Shaping a nanobody against a DUF1456 family protein

An isoleucine at the end of a helix offers this target's most distinctive handhold, a hydrophobic knob around which the starting nanobody gathers framework and loop side chains. The target is a DUF1456 family protein from Gammaproteobacteria.

Target sequence: MTNNDVFRNILHLTGVGRNKELLEEIFRLGGVNATQSKIKGWRTSLDNPRASHMPDQILNAFFQGMFEYRDSQASIGHRVFNFPIES

Starting nanobody: EVQLVESGGGLVQPGGSLRLSCAASGVTVSDLSTGWFRQAPGKGREFVATHYKLGKFQRTNYADSVKGRFTISRDNAGNSVYLQMNSLRAEDTAVYYCLFLEYKSGKRYRYELYWGQGTQVTVSS

Backbone model:
Amino acid sequence: MTNNDVFRNILHLTGVGRNKELLEEIFRLGGVNATQSKIKGWRTSLDNPRASHMPDQILNAFFQGMFEYRDSQASIGHRVFNFPIES
Amino acid sequence: EVQLVESGGGLVQPGGSLRLSCAASGVTVSDLSTGWFRQAPGKGREFVATHYKLGKFQRTNYADSVKGRFTISRDNAGNSVYLQMNSLRAEDTAVYYCLFLEYKSGKRYRYELYWGQGTQVTVSS
């Protein structure tokens, strides 16, 4: 399972991938300014020649942003991601 | 210094309406996530209504118990947030708090919460 597969699966599981603006902000929360073009390349299967390999550092930034987004939503009373994100 | 001042609470009959106001100073409402929580005596604070804002992403959410009856809104010119409460019920009796969430810039975004002092709403049956 590649980083692209992990990223794409998390987008599907959480629904975050349905909002392009939110997804950009999540990367920014993790310390990365990700363009829509880069995000599109990372969420594409590596079997597709249009894919870009998602680096480990970028996937880590995505998860950091996801935790920050969840925490800020929870702090104002809204639960996002109805699943455990512990590992 | 950030200050939030709630107003508009009071005593109202079931089925009545109230409009709560939250005036902010030391922070600009248009850039923030905003919301309302409430707390009945001896209970924890309960989410009521929020307008989450993160950059261009925005989302409004209501607790199921108030959906269709309460409306959150903003007045950017007056730097204020409102909660219009219609069809009030006895179970809406609580102290209502406004809240703002501000993202601070840095190596990673961090947020701060600001709470108001609360305003009492009493719905007498």
């Amino acid at each position: 399972m590649t980083n692209n597969d992990v990223f794409r699966n998390i987008l599907h599981l959480t629904g975050v991938g349905r909002n392009k603006e939110l997804l950009e902000e999540i990367f920014r929360l993790g310390g990365v300014n990700a363009t829509q073009s880069k995000i599109k390349g990372w969420r594409t299967s590596l079997d597709n020649p249009r894919a870009s390999h998602m680096p480990d550092q970028i996937l880590n930034a995505f998860f950091q942003g996801m935790f920050e987004y969840r925490d800020s939503q929870a702090s104002i009373g809204h639960r996002v991601f109805n699943f455990p994100i512990e590992s | 210094e950030v200050q939030l001042v709630e107003s508009g609470g009071g005593l109202v009959q079931p089925g009545g309406s109230l409009r709560l106001s939250c005036a902010a100073s030391g922070v600009t409402v248009s850039d923030l996530s905003t919301g309302w929580f409430r707390q009945a005596p001896g209970k924890g604070r309960e989410f009521v209504a929020t307008h989450y804002k993160l950059g261009k992403f925005q989302r409004t959410n209501y607790a199921d118990s108030v959906k269709g009856r309460f409306t959150i809104s903003r007045d950017n010119a007056g730097n204020s947030v409102y909660l219009q409460m219609n069809s009030l019920r006895a179970e809406d009796t609580a102290v209502y708090y406004c809240l703002f969430l501000e993202y601070k810039s840095g190596k990673r975004y961090r947020y701060e919460l600001y709470w108001g002092q609360g305003t009492q709403v009493t719905v007498s049956s």

All structures here are predicted, and every binding outcome is computed from them rather than measured. Numbering is sequential along each chain and follows no antibody scheme. Substitutions always belong to the binder and are made on the best design so far, called the template.

At the start, binder Phe37, Thr50, Tyr52 and Leu101 surround that isoleucine, target Ile76. The CDR2 and CDR3 loops also converge on target Leu29, and they reach the acidic target residues Glu21, Glu25 and Glu68.

Trial 1 makes p.Lys56Ser/p.Phe57Tyr/p.Tyr103Arg/p.Tyr111Phe. In CDR2, Lys56 rests against target Glu21, and Phe57 against target Asn19, Leu22 and Tyr69. In CDR3, Tyr103 and Tyr111 hydrogen bond to target Ser72 and the Asp71 backbone, respectively. Predicted binding goes down sharply. No reliable pose emerges, so the loss cannot be traced to one substitution.

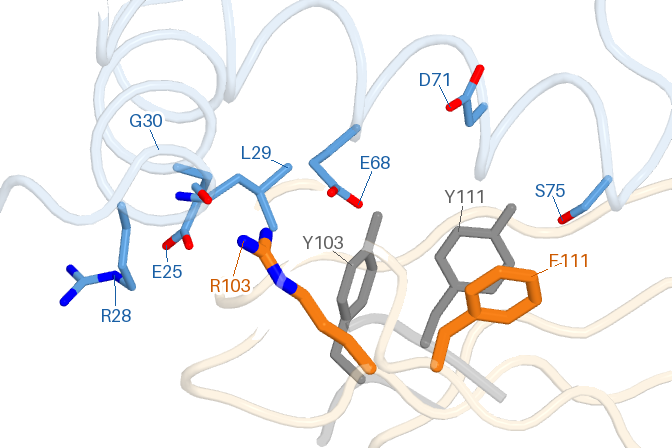
Substitutions p.Tyr111Phe/p.Tyr103Arg are overlaid on the template pose, with old side chains gray, new ones orange, and target residues, including Leu29, Glu68 and Asp71, blue. Dashes in these pictures mark polar contacts in a single prediction; the discussion ignores those that don't recur across predictions.

Trial 2 makes p.Lys56Asp/p.Phe57Arg/p.Arg110Ala/p.Tyr111His, revisiting three of those positions and adding CDR3 Arg110, which forms a salt bridge with target Glu68. The variant is predicted to perform far worse than the template. Its placement is uncertain, but removing a salt bridge and putting an acid beside target Glu21 are both plausible costs.

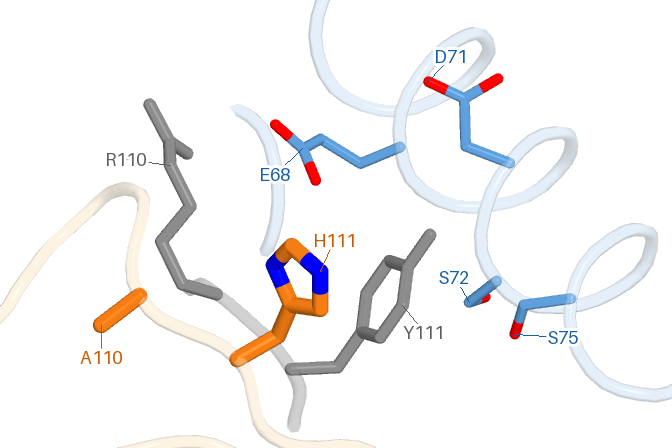
Substitutions p.Tyr111His/p.Arg110Ala are overlaid near target Glu68, Asp71, Ser72 and Ser75.

Trial 3 makes p.Tyr109Asp in CDR3, where the tyrosine lies against target Leu29. Against the template, the variant loses heavily on modelled affinity. There is no dependable pose to inspect. A carboxylate may be unwelcome beside a leucine on a largely acidic site, even with target Arg28 nearby.

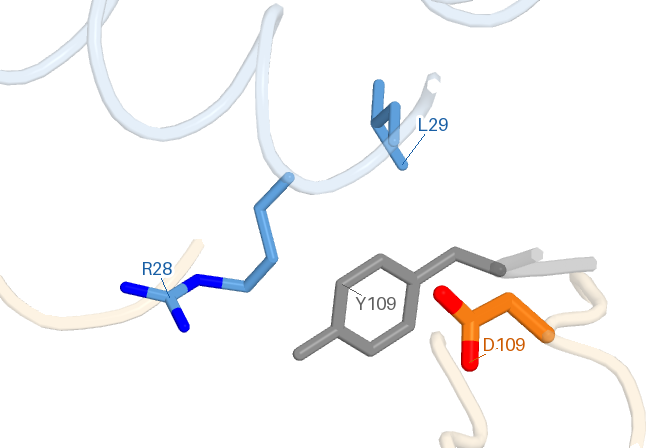
Substitution p.Tyr109Asp is overlaid beside target Arg28 and Leu29.

Trial 4 makes p.Gly55Asp/p.Phe57Pro/p.Leu99Ile/p.Tyr109Arg. Gly55 in CDR2 grazes target Glu25, Leu99 in CDR3 grazes target Ile76, and the two aromatic rings cover target Leu22 and Leu29. Computed binding falls steeply, leaving no clear pose. Proline could distort CDR2 and aspartate could repel target Glu25, although neither effect is isolated.

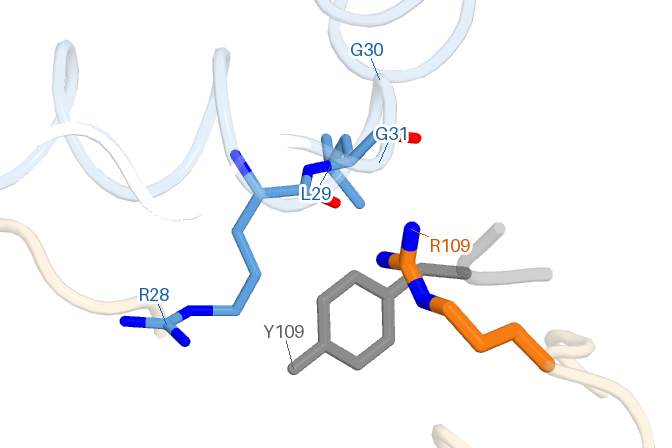
Substitution p.Tyr109Arg is overlaid beside target Arg28 through Gly31.

Trial 5 makes p.Gly55Arg/p.Tyr109Leu/p.Tyr111Leu. The glycine sits by target Glu25, Tyr109 meets target Leu29, and Tyr111 lies along target Asp71, Ser72 and Ser75. The variant is expected to perform much worse than the template and cannot be placed reliably. Crowding at the former glycine or the loss of flat aromatic surfaces may be responsible.

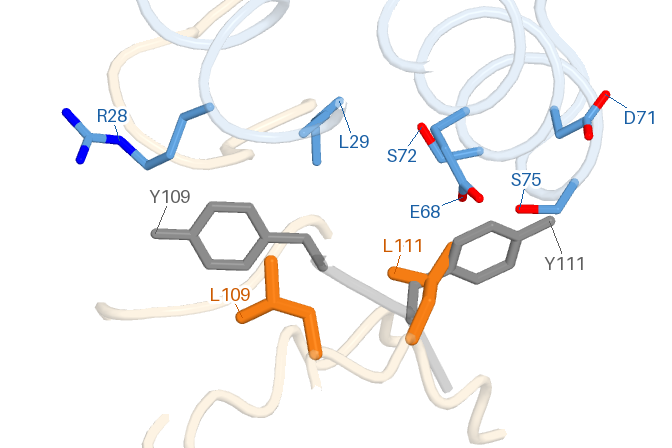
Substitutions p.Tyr111Leu/p.Tyr109Leu are overlaid near target Leu29, Asp71, Ser72 and Ser75.

Trial 6 makes p.Leu101Trp, replacing a CDR3 leucine that nestles against target Ser72 and Ile76. The variant loses badly on predicted affinity. Its contacts are uncertain, but the indole ring is probably too bulky for this central position.

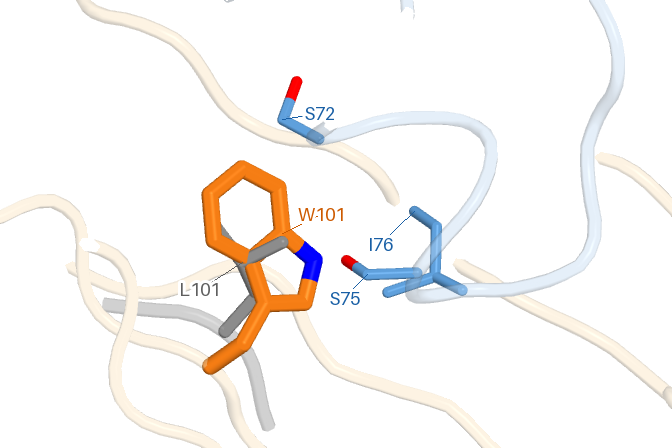
Substitution p.Leu101Trp is shown with target Ser72, Ser75 and Ile76.

Trial 7 makes p.Val29Thr in CDR1, where the valine has no consistent contact with the target. Predicted binding goes up, and the variant becomes the template. The threonine has no steady contact either, but binder Asp31 gains a salt bridge to target Arg28, and binder Tyr103 a hydrogen bond to target Glu68. A polar side chain of similar shape may help indirectly by changing how CDR1 settles.

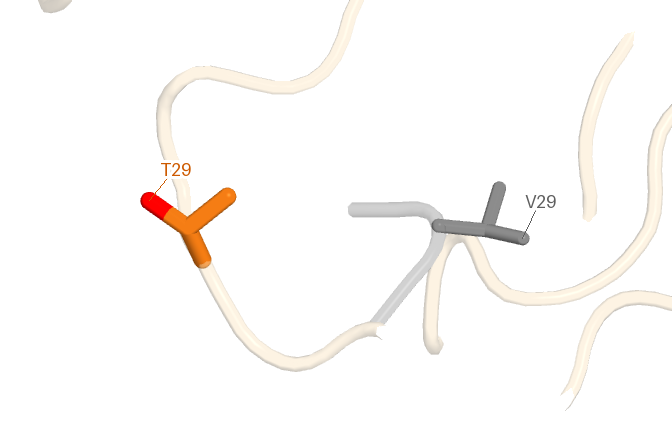
Substitution p.Val29Thr is shown in overlay, with no target residue close enough to draw.

Trial 8 makes p.Asp31Glu, lengthening the CDR1 side chain now paired with target Arg28. The variant is modelled as performing far worse than the template, with no trustworthy pose. Since the charge is unchanged, the extra methylene presumably upsets the geometry of the pair or the loop in this template.

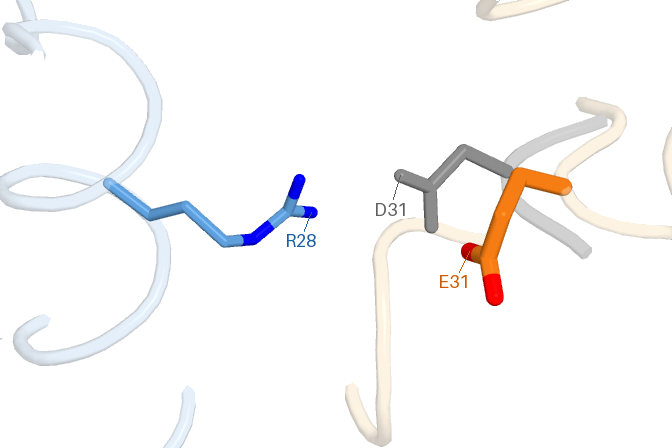
Substitution p.Asp31Glu is overlaid beside target Arg28.

Trial 9 makes p.Leu54Lys/p.Lys56Asn/p.Leu101Thr. Leu54 in CDR2 leans on target Glu25 and Leu29, Lys56 touches target Glu21 and bonds through its backbone to target Glu25, and Leu101 meets target Ser72 and Ile76. The variant loses by a wide margin on computed affinity. No convincing pose remains, possibly because both leucines give way to polar residues facing hydrophobic partners.

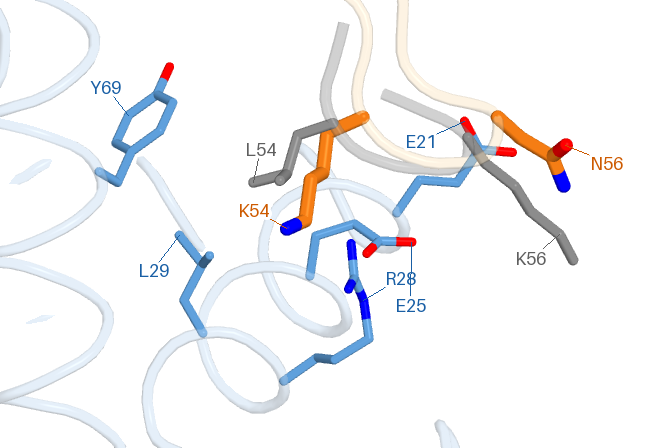
Substitutions p.Leu54Lys/p.Lys56Asn are overlaid near target Glu21, Glu25 and Leu29.

Trial 10 makes p.Tyr109Arg/p.Tyr111Phe/p.Leu113Thr in CDR3. Tyr109 hydrogen bonds to target Arg28 and touches Leu29 beside it, Tyr111 covers target Asp71, Ser72 and Ser75, and Leu113 brushes target Ser75 and Ile76. Expected binding goes up, and all three substitutions enter the template.

Phe111 keeps the old ring's partners and adds packing and a backbone hydrogen bond with target Glu68. Binder Leu99 closes onto target Ile76, while Thr113 only skims target Ser75. These gains may outweigh two apparent costs: Arg109 sits near the like charge of target Arg28, and Tyr103 loses its bond to target Glu68. No single substitution can take the credit.

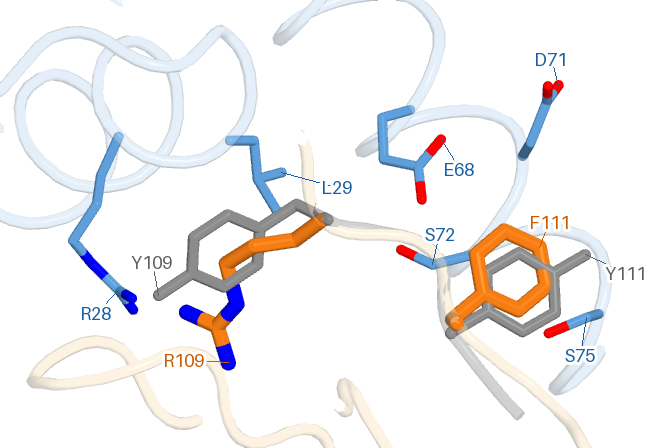
Substitutions p.Tyr111Phe/p.Tyr109Arg are shown with target Arg28, Glu68, Asp71 and Ser72.

Trial 11 makes p.Leu101Gln/p.Arg109Tyr/p.Phe111Tyr, changing the leucine on target Ser72 and Ile76 and restoring the tyrosines near target Arg28 and Glu68. The variant is predicted to perform worse than the template. Gln101 hydrogen bonds to target Ser75 and still touches Ile76, but Tyr109 finds no steady partner and Tyr111 lacks the contacts with target Glu68 and Asp71. The new hydrogen bond apparently does not repay these losses.

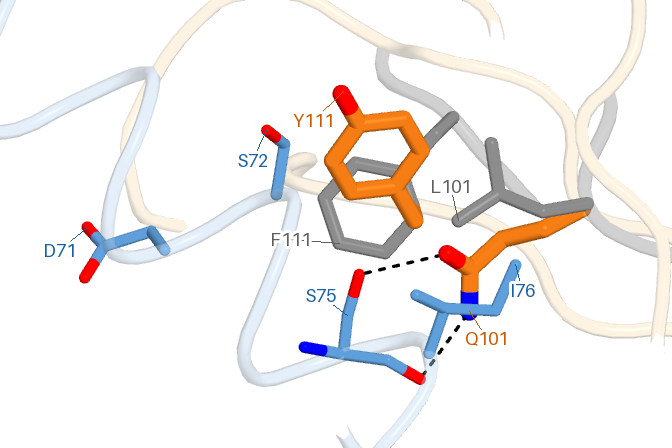
Substitutions p.Phe111Tyr/p.Leu101Gln are shown in overlay with target Asp71, Ser72, Ser75 and Ile76.

Trial 12 makes p.Thr29Asp at a CDR1 position that stands clear of the target. Against the template, the variant ties on predicted affinity and is not kept. The aspartate also stays clear, which probably explains why its charge is tolerated.

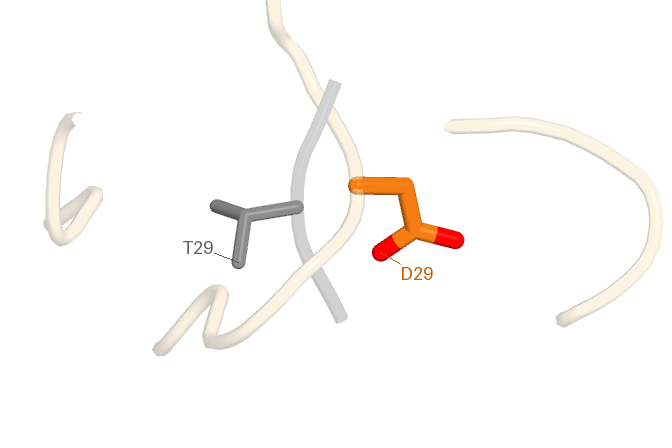
Substitution p.Thr29Asp is shown with no target residue in drawing range.

Trial 13 makes p.Tyr52His/p.Phe57Val/p.Arg108Ile/p.Arg109Tyr. Tyr52 in CDR2 spans target Tyr69, Ser72, Gln73 and Ile76 and hydrogen bonds to the serine. Phe57 covers target Asn19 and Leu22, Arg108 grazes target Leu29 and Gln64, and Arg109 neighbors target Arg28. Modelled binding goes far down.

His52 bonds to target Gln73 but loses Ser72 and Ile76, and Val57 meets target Glu21 and Leu22. Ile108 and Tyr109 add contacts along target Arg28 to Gly30. Gains at this edge seemingly cannot offset smaller side chains in CDR2, although the effects are not separated.

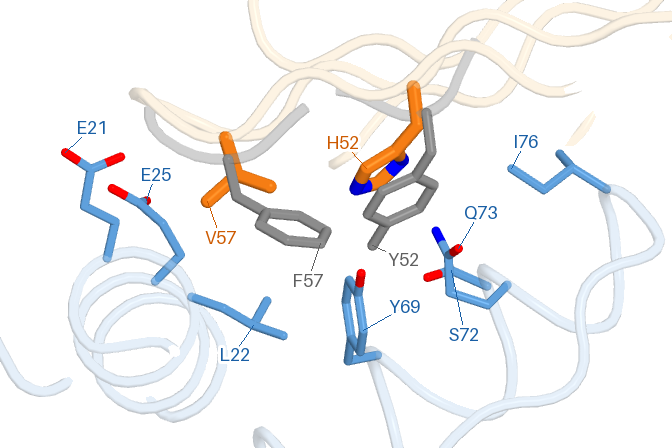
Substitutions p.Tyr52His/p.Phe57Val are shown with target Leu22, Tyr69, Ser72 and Gln73.

Trial 14 makes p.Asp31Ile/p.Tyr103Arg/p.Ser105Thr. Asp31 no longer holds the target in this template, and CDR3 Ser105 is also free, whereas Tyr103 touches target Leu29 and Glu68 and bonds to Ser72. The variant is expected to perform on par with the template, which stays. Arg103 forms a salt bridge with target Glu68 and bonds to the backbone of target Leu29, and binder Arg110 also pairs with the glutamate. This looks like an even exchange for the tyrosine's contacts.

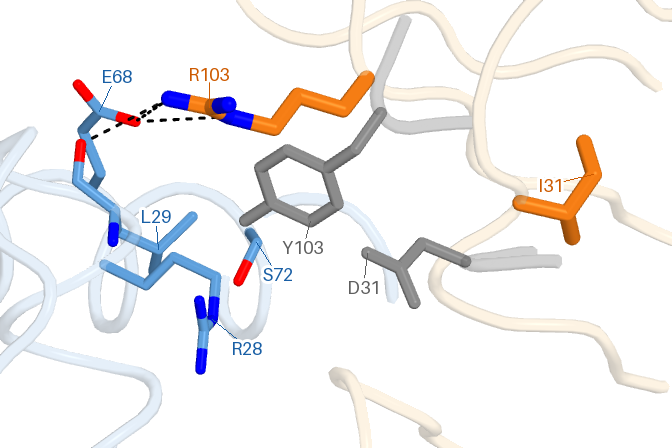
Substitutions p.Tyr103Arg/p.Asp31Ile are shown with target Arg28, Leu29, Glu68 and Ser72.

Trial 15 makes p.Asp31Ile/p.Tyr103Arg/p.Lys107Gly/p.Thr113Asp, repeating two of those substitutions. In CDR3, Lys107 lightly touches target Arg28 and Gly31, and Thr113 skims target Ser75. The variant loses heavily on computed affinity. Arg103 now only grazes target Leu29 and Glu68, and Gly107 and Asp113 make no lasting contact. Comparison with trial 14 suggests that the added flexibility or charge unsettles CDR3.

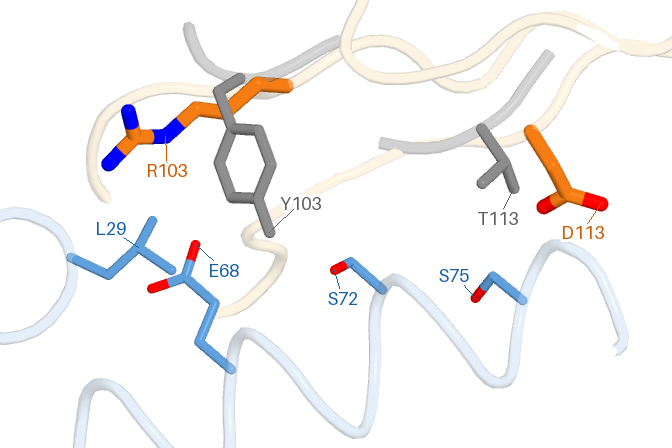
Substitutions p.Tyr103Arg/p.Thr113Asp are shown with target Leu29, Glu68, Ser72 and Ser75.

Trial 16 makes p.Asp31Ile/p.Ser33Gly/p.Ser105Thr/p.Lys107Gly. Of these CDR1 and CDR3 residues, only Lys107 reaches the target, and only faintly. Predicted binding stays put, as does the template. Gly33 brushes target Ile76, Leu101 gains target Ser75, and Lys56 leaves target Glu21. Glycine at binder position 107 is tolerable here, which shifts suspicion in trial 15 toward Asp113.

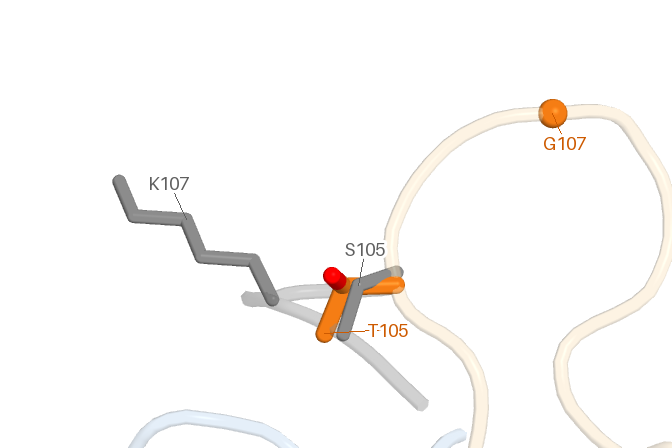
Substitutions p.Lys107Gly/p.Ser105Thr are shown in overlay, with no target residue near enough to draw.

Trial 17 makes p.Ser33Gly alone, at a CDR1 serine without a steady target partner. The variant is predicted to perform far worse than the template. Gly33 has no partner either, while Leu99 loses its packing against target Ile76 and Lys56 leaves target Glu21. Glycine may loosen the loop, but the contacts do not explain why trial 16 tolerates it.

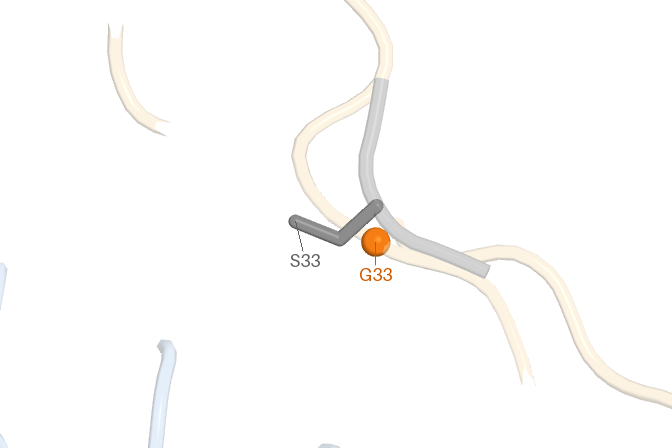
Substitution p.Ser33Gly is shown with no target residue in drawing range.

Trial 18 makes p.Leu32Ile/p.Thr34Val/p.Tyr103Arg/p.Gly106Thr. Among these CDR1 and CDR3 residues only Tyr103 engages the target, at Leu29, Glu68 and Ser72. The variant wins on modelled affinity and becomes the template. Arg103 retains just target Leu29, Val34 grazes target Ile76, and Leu101 gains target Ser75, while Ile32 and Thr106 stay off the interface. These contacts hardly explain the gain, though the three beta-branched residues might steady the loops.

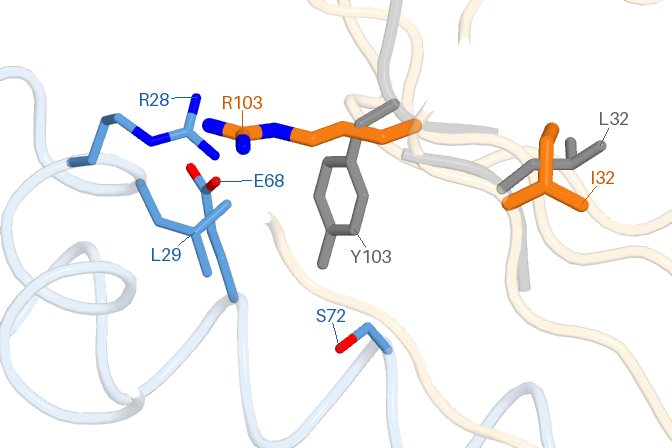
Substitutions p.Tyr103Arg/p.Leu32Ile are shown with target Arg28, Leu29, Glu68 and Ser72.

This design is the best overall, carrying p.Val29Thr/p.Leu32Ile/p.Thr34Val/p.Tyr103Arg/p.Gly106Thr/p.Tyr109Arg/p.Tyr111Phe/p.Leu113Thr from trials 7, 10 and 18. Its predicted binding is far better than that of the starting nanobody, and its interface is modelled with moderate confidence.

Final nanobody: EVQLVESGGGLVQPGGSLRLSCAASGVTTSDISVGWFRQAPGKGREFVATHYKLGKFQRTNYADSVKGRFTISRDNAGNSVYLQMNSLRAEDTAVYYCLFLERKSTKRRRFETYWGQGTQVTVSS

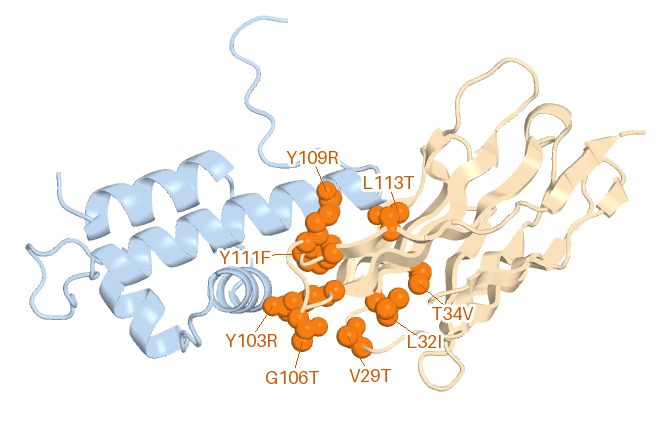
The final complex shows the target in pale blue, the binder in pale orange, and side chains that differ from the start as orange spheres.

The predictions favor a binder that covers both target Leu29 and the helix ending at target Ile76. In CDR2, they favor Tyr52 bonding to target Ser72, a hydrophobic Leu54 on target Leu29 and an aromatic Phe57 on target Leu22, although none is tested alone. Binder Phe37, Phe47, Thr50 and Asn61 extend the interface over target Gly77 and His78. In CDR3, they favor medium aliphatic side chains at Leu99 and Leu101 along target Ser72, Ser75 and Ile76, the ring of Phe111 against target Leu29 and Ser72, and a positive Arg110 opposite target Glu68. Binder position 103 can reach target Leu29 with tyrosine or, in suitable company, arginine.

The predictions disfavor tryptophan at binder position 101, aspartate at 109, and combinations that strip CDR2 of its large hydrophobic side chains. They also argue for care in CDR1, where glutamate at 31 or glycine at 33 is costly when introduced alone, and where a substitution tolerated in one combination may fail in another.